Mutating a nanobody against an Agromyces glutamine amidotransferase domain

The target was a glutamine amidotransferase domain-containing protein from Agromyces sp. Root81, possibly just one domain of it.

Target sequence: MRRVVIVQHEDNAGIGRFAAPLEELGVTVTTVGPGIGVDVPEALGDVEGLIVLGGSPGPNDDGTAPWLPRVRGLIQEALDRELPYLGICLGGQLLAVVAGGTVEPVRIRPEIGLSEIETTAAGASDPLVGELPKQTRSMQWHFEEVTLLPPGSVSLMSSGSCPNQAFRVGSKAWGVQFHPEADATTAKSWATGDDAQLTRIGMTAEAVTAPFGLADPELDETWIPLLKRWVAFL

Starting nanobody, numbered sequentially along the chain: QVQLQESGGGLVQPGGSLRLSCAASGSTVSDMFVGWYRQPPGKQREWVATIHPGGSTIYADSVKGRFAISRDNAKNTVYLQMNDLKPEDTAVYYCNAWLGLDNSWGQGTQVTVSS

Predicted complex (target, then binder):
Amino acid sequence: MRRVVIVQHEDNAGIGRFAAPLEELGVTVTTVGPGIGVDVPEALGDVEGLIVLGGSPGPNDDGTAPWLPRVRGLIQEALDRELPYLGICLGGQLLAVVAGGTVEPVRIRPEIGLSEIETTAAGASDPLVGELPKQTRSMQWHFEEVTLLPPGSVSLMSSGSCPNQAFRVGSKAWGVQFHPEADATTAKSWATGDDAQLTRIGMTAEAVTAPFGLADPELDETWIPLLKRWVAFL
Amino acid sequence: QVQLQESGGGLVQPGGSLRLSCAASGSTVSDMFVGWYRQPPGKQREWVATIHPGGSTIYADSVKGRFAISRDNAKNTVYLQMNDLKPEDTAVYYCNAWLGLDNSWGQGTQVTVSS
Repeated sequence: MRRVVIVQHEDNAGIGRFAAPLEELGVTVTTVGPGIGVDVPEALGDVEGLIVLGGSPGPNDDGTAPWLPRVRGLIQEALDRELPYLGICLGGQLLAVVAGGTVEPVRIRPEIGLSEIETTAAGASDPLVGELPKQTRSMQWHFEEVTLLPPGSVSLMSSGSCPNQAFRVGSKAWGVQFHPEADATTAKSWATGDDAQLTRIGMTAEAVTAPFGLADPELDETWIPLLKRWVAFL
Repeated sequence: QVQLQESGGGLVQPGGSLRLSCAASGSTVSDMFVGWYRQPPGKQREWVATIHPGGSTIYADSVKGRFAISRDNAKNTVYLQMNDLKPEDTAVYYCNAWLGLDNSWGQGTQVTVSS
């Protein structure tokens, strides 16, 4: 029996394109977090994996996001038990913080919209990301980044503005800065919710969302297999 | 589209200082992400420092504590103060300004650190 806890921080930042593949593979999913009005538990319980999704708080914003200490506790438990972990955006940043890394505001510029990422030399031999094409595209939506990786980890993927787009802690815990789960519907929802922030960086909802009109088949072809590889660790 | 012109490069001895200027026209740099990059001889261009629209400054590890990026809004100019210069700082220095679809580069200014 393959059971996974998913932490959802916000109602419009769900599991996206990964929902159908998880059901098809027979994975039993329990979703927790303020994004669905369910308290984050103090412990994972009898499960085989943990996914932590993205959200607007920073990984140390406990004052405005008081559920984060419990999320960090679940991540620490997953590490201690050597459970497969996948952290997406904030979830990847939370993994970095728990494991001894550092997250800071983006050094060069924010990344917003569909953009290119590439696999590093180290990433080419990684069991999760190593099967990806050398260059591929994913949704980006971040104003912070991992600037110091956890001890013993290396960058598995990068972009022109963000050196640490993916990393692994131990053998089974991955963090990614991009959003492999996000589809065109998600992009439109985030563009609507972040309109003022987009305007401050000289972007429009139309410019950000337009590429997604035709991109979902490509993104499905790239990112659904990544999820299936992650599920194989369960 | 913003237009950028770098100046202030030159020949300097190790331990010396220079101040680079990135003068902008056509757009207001205080609204933009403005960065300094450098290309050492025979190497790829590398990021040096950024000043954000809100005034926050961030530096590459190799220059942290020695270089300071700043902005003069009245002159629409971004500066890079370079102190305690080392031979490995020898490069052509470029200014970049980014805001959404506007991604503009200057033509560069040479800095040579040599005894």

All structures and binding effects below are model predictions, and none was measured.

Round 1 tested H52→E/L99→E on the starting design, the first reference. The variant was far less likely to bind, by the model, and had no reliable pose. In the reference, H52 in CDR2 hydrogen-bonded to the backbone of target V106, and L99 in CDR3 lay against target I201 and G202. Carboxylates may have suited these sites poorly, since they cannot donate hydrogen bonds and are costly to bury.

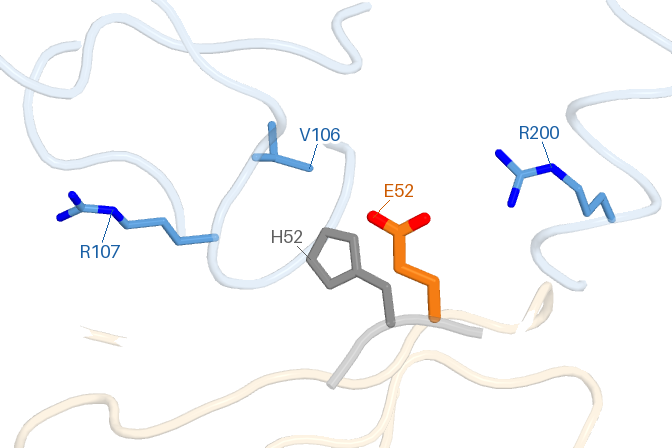
H52→E near target V106, R107 and R200, with the old side chain gray, the new one orange and target residues blue. Each close-up shows one of several predicted models, with close polar atoms joined by dashes; the description keeps to bonds found in a majority of the models.

Round 2, D31→E/L99→N, left the predicted chance of binding about the same. In CDR1, D31 had no steady contact, and E31 only grazed target R200. N99 stayed against target I201 but lost G202, suggesting that leucine was not essential there. Neither mutation was kept.

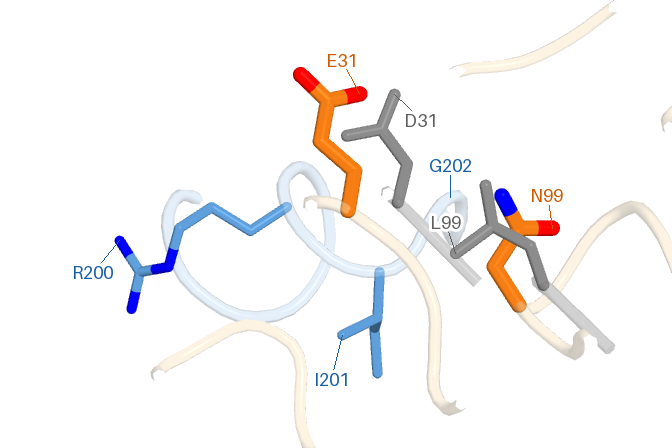
L99→N and D31→E with target R200, I201 and G202.

With F33→Y/G100→Q in round 3, the model rated binding far less likely. Y33 in CDR1 retained the phenylalanine's contacts with target R109 and P110 and added I201. In CDR3, G100 had formed a backbone-to-backbone hydrogen bond with target I201, whereas Q100 bonded to the G202 backbone. The pose shifted, and binder N96 lost its hydrogen bond to target R109. Glycine may have allowed a close backbone approach that glutamine could not.

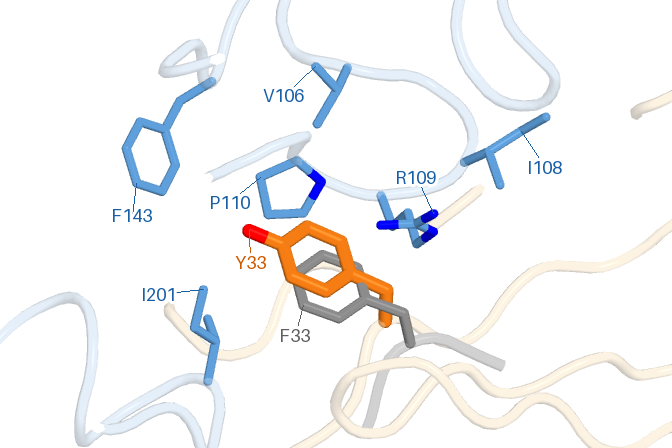
F33→Y with target V106, I108, R109, P110, F143 and I201.

Round 4 paired N96→Q/G100→W in CDR3 and came out far less likely to bind, with the model unable to settle on a pose. The mutations altered the residues that had hydrogen-bonded to target R109 and I201. A bulky indole in place of glycine could have crowded the interface, though the longer amide at 96 may also have contributed.

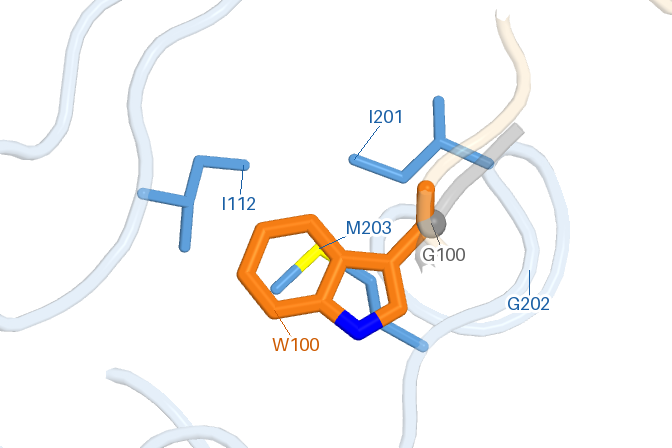
G100→W with target I112, I201, G202 and M203.

H52→N/L99→V, in round 5, also made binding far less likely by the model and gave no dependable pose. Asparagine can donate a hydrogen bond but has less reach than histidine toward target V106, and valine offered less surface than leucine to target I201. Either shortening could have been responsible.

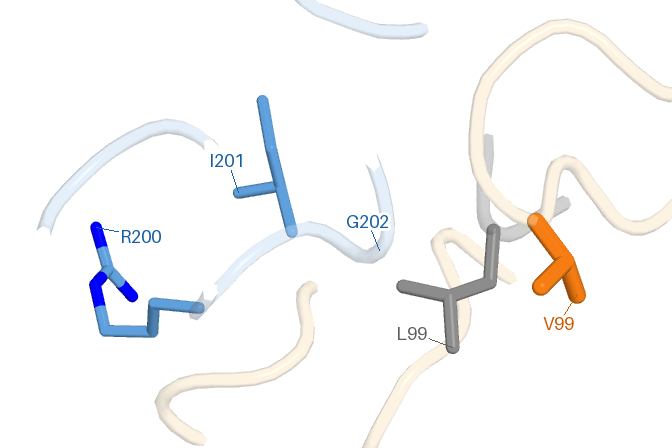
L99→V with target R200, I201 and G202.

In round 6, F33→L/I58→V was about as likely to bind as the reference, by the model. L33 traded target R109 and P110 for I108. V58 in CDR2 kept the isoleucine's contact with target R107 and added E104 and P105. The nonpolar contacts seemed to rearrange without net benefit, and the starting design remained the reference.

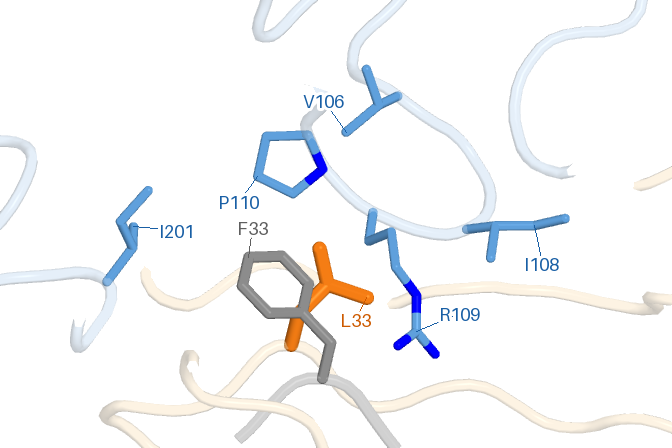
F33→L with target V106, I108, R109, P110 and I201.

Round 7 introduced F33→Y/L99→R, which the model found more likely to bind. Y33 covered target R109 and P110 as phenylalanine had. R99 preserved the contacts with target I201 and G202 and added hydrogen bonds to the backbone of T199 and R200, near the end of a helix. Arginine plausibly suited this spot because its long stem can pack while its tip donates to exposed carbonyls, although its effect was not isolated. Framework W47 also gained a hydrogen bond to the target R107 backbone. This variant became the reference.

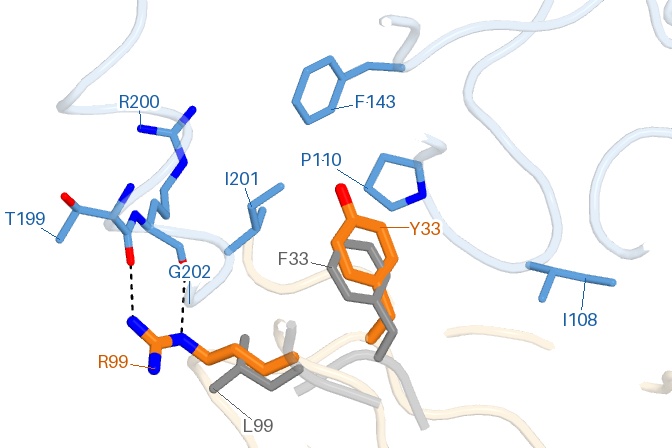
F33→Y and L99→R with target I108, P110, F143, T199, R200, I201 and G202.

The CDR3 mutation L101→F in round 8 made no real difference to the modelled likelihood of binding. L101 had only brushed target G202, while F101 reached M203 and A207. The added nonpolar contact brought no evident benefit, and the mutation was dropped.

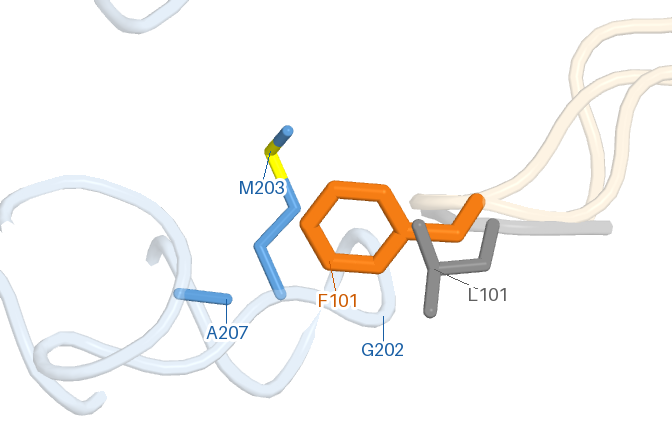
L101→F with target G202, M203 and A207.

Round 9 tried D31→P, and predicted binding was again essentially unchanged. Both residues only skimmed target R200, consistent with a peripheral position. Binder L101 gained a backbone hydrogen bond to target G202, while W47 lost its bond to target R107 and W98 its contact with target I201. The reference stood.

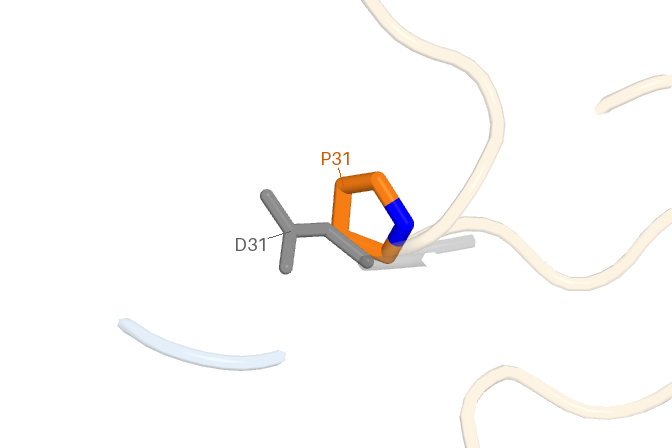
D31→P, with no target residue close enough to be drawn.

For H52→M/R99→A in round 10, the model judged binding far less likely. M52 touched target P105 but lost the histidine's contact and hydrogen bond with V106. A99 could not bond to the backbone of target T199 and R200 and scarcely reached I201 and G202. Both ends of the interface lost polar anchors, which probably explained the decline.

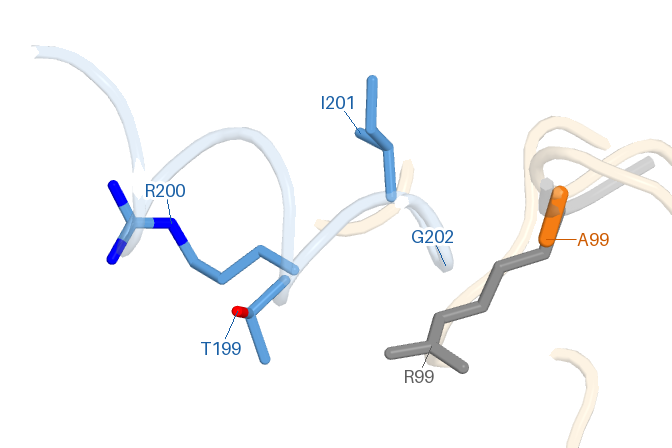
R99→A with target T199, R200, I201 and G202.

Round 11 made L101→V/N103→E in CDR3, giving a design more likely to bind, by the model. V101, like the leucine, made only glancing contact with target G202. N103 had hardly reached target R109, but E103 formed a salt bridge with it. That charge pairing was the likelier source of the gain, and both mutations entered the reference.

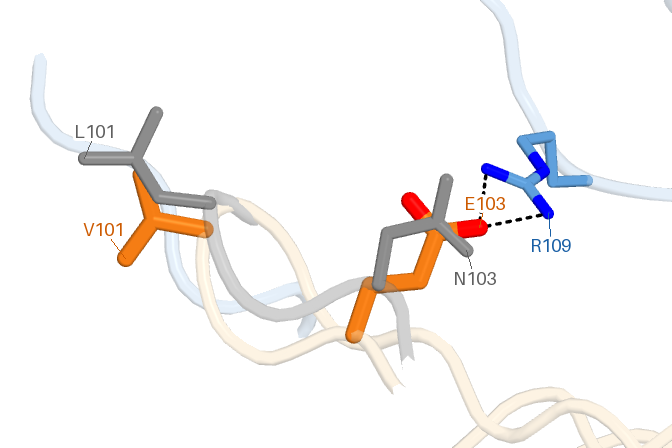
N103→E and L101→V with target R109.

Shortening that acid with E103→D in round 12 left the modelled chance of binding level. D103 still formed the salt bridge with target R109, so charge appeared to matter more than length. E103 was retained.

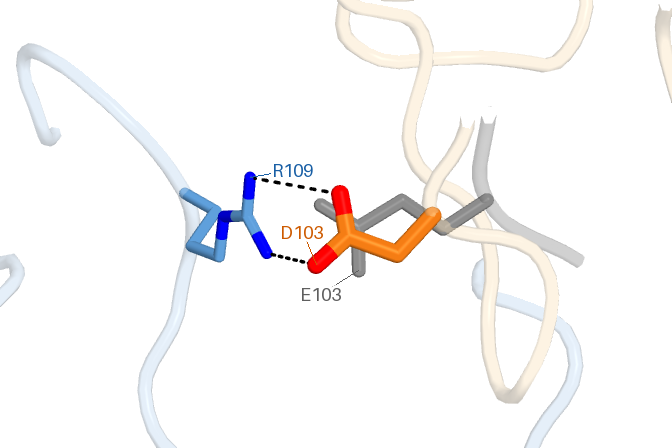
E103→D with target R109.

Round 13, Y33→R/R99→P, was far less likely to bind by the model, and no trustworthy pose emerged. Arginine at 33 replaced a ring resting on target P110 and would have put a positive charge near target R109. Proline at 99 could not reproduce the hydrogen bonds to target T199 and R200 and may have distorted CDR3.

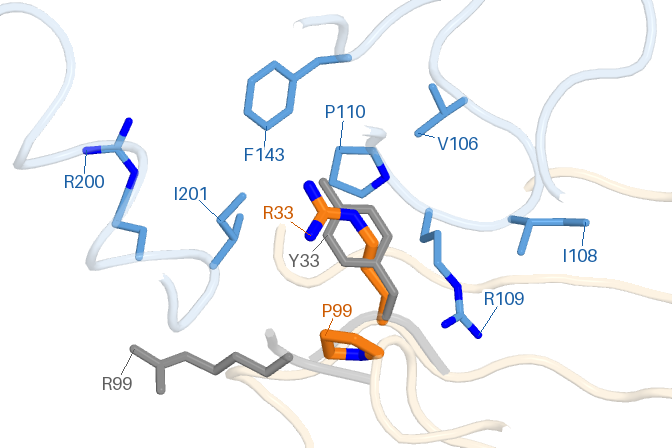
Y33→R and R99→P laid onto the reference pose, with target V106, I108, R109, P110, F143, R200 and I201.

In round 14, I58→Y alone raised the predicted likelihood of binding. Tyrosine lay against target R107 as isoleucine had, perhaps offering the arginine a broader, aromatic surface. Other contacts adjusted too. Binder H52 took over hydrogen bonding to the target R107 backbone from W47 and T50, T50 regained contact with target I108, and V101 formed a backbone hydrogen bond with target G202. The variant became the reference.

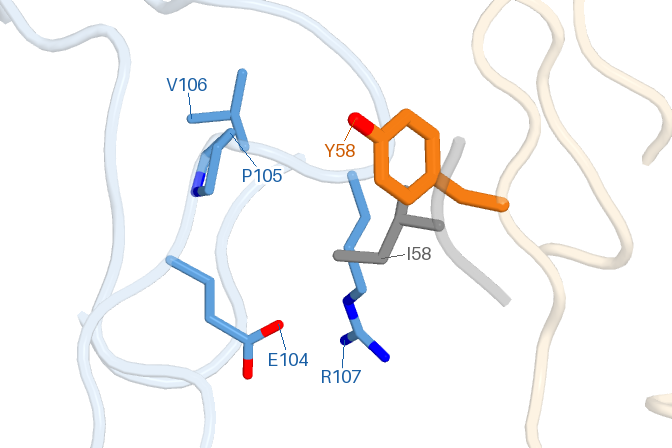
I58→Y with target E104, P105, V106 and R107.

Y33→W followed in round 15 and was neither more nor less likely to bind, by the model. The larger ring kept target R109 and P110 and extended to I201. The site evidently had room for it, but the extra contact gave no advantage, so Y33 stayed.

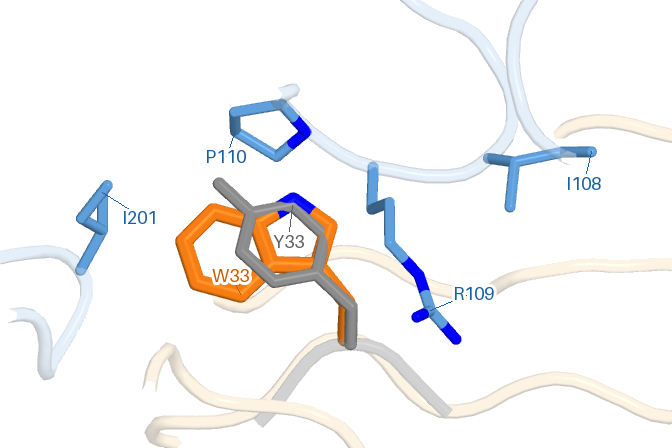
Y33→W with target I108, R109, P110 and I201.

The model placed round 16, Y33→I/R99→I, as less likely to bind than the reference. I33 held on to target R109 but lost P110. I99 still lay against target I201 and G202 but lacked the hydrogen bond to the T199 backbone. Either loss could have contributed, and both mutations were discarded.

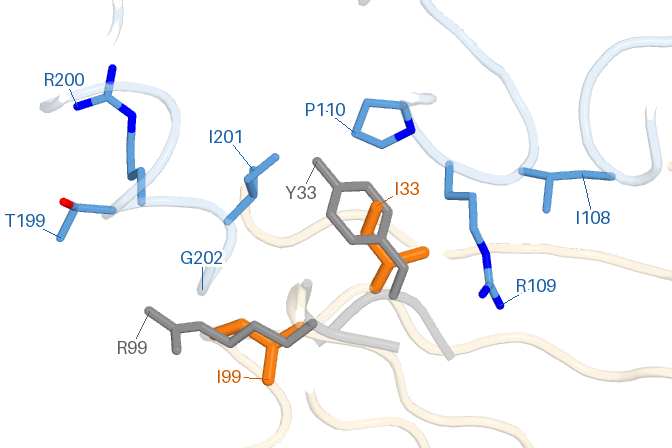
R99→I and Y33→I with target I108, R109, P110, T199, R200, I201 and G202.

Round 17 combined Y33→R/G100→S, and binding became far less likely by the model, with no credible pose. Arginine again replaced the ring beside target R109 and P110, where like charges may have repelled. Serine added a side chain where G100 had bonded to the target I201 backbone. Their effects could not be separated.

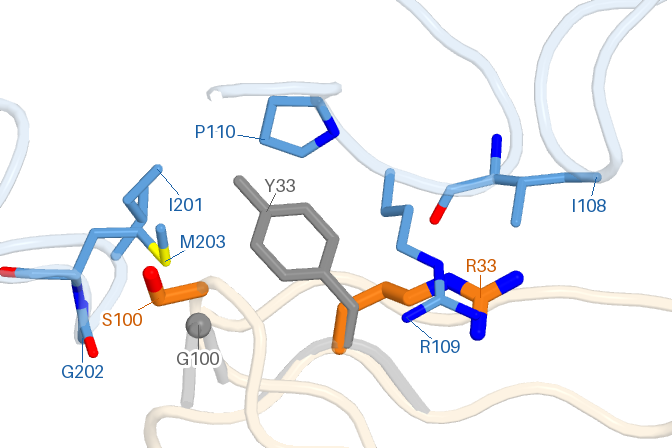
Y33→R and G100→S laid onto the reference pose, with target I108, R109, P110, I201, G202 and M203.

The best design was the round 14 reference, carrying F33→Y/I58→Y/L99→R/L101→V/N103→E. By the model, it was far more likely to bind than the start, and its interface was predicted with confidence.

Final nanobody: QVQLQESGGGLVQPGGSLRLSCAASGSTVSDMYVGWYRQPPGKQREWVATIHPGGSTYYADSVKGRFAISRDNAKNTVYLQMNDLKPEDTAVYYCNAWRGVDESWGQGTQVTVSS

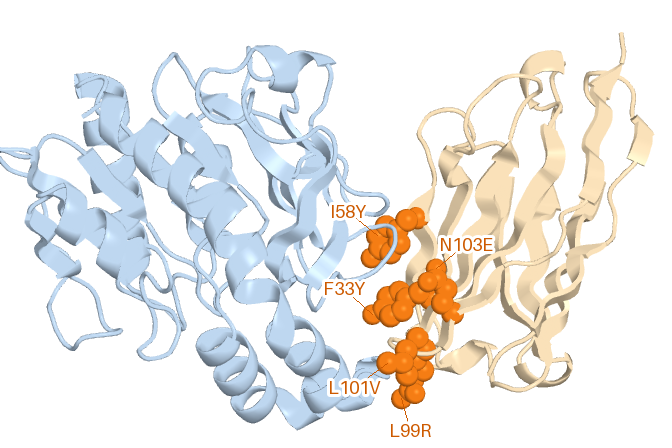
The whole final complex, with the target pale blue, the binder pale orange and side chains that differ from the start as orange spheres.

The predictions favored a binder that gripped both the target's V106–P110 loop and the helix end and turn at T199–G202. Along the loop, they favored tyrosine at binder position 58 against target R107, histidine at 52 bonding to the target backbone, and an acid of either length at 103 paired with target R109. Binder W47, T50 and W98, never mutated, supplied packing along R107–P110. Tyrosine or tryptophan at 33 covered target R109 and P110, though leucine was tolerated in an earlier design.

At the helix end, the predictions favored arginine at binder position 99, combining packing with hydrogen bonding to the target backbone, and glycine at 100 for backbone pairing with target I201. Binder positions 31 and 101 were permissive, and extra nonpolar contact from larger rings at 33 or 101 brought no predicted gain. The choices to avoid were arginine at 33, replacing H52 or G100, and giving up R99 for a nonpolar residue, with the caution that each was tested only alongside another mutation.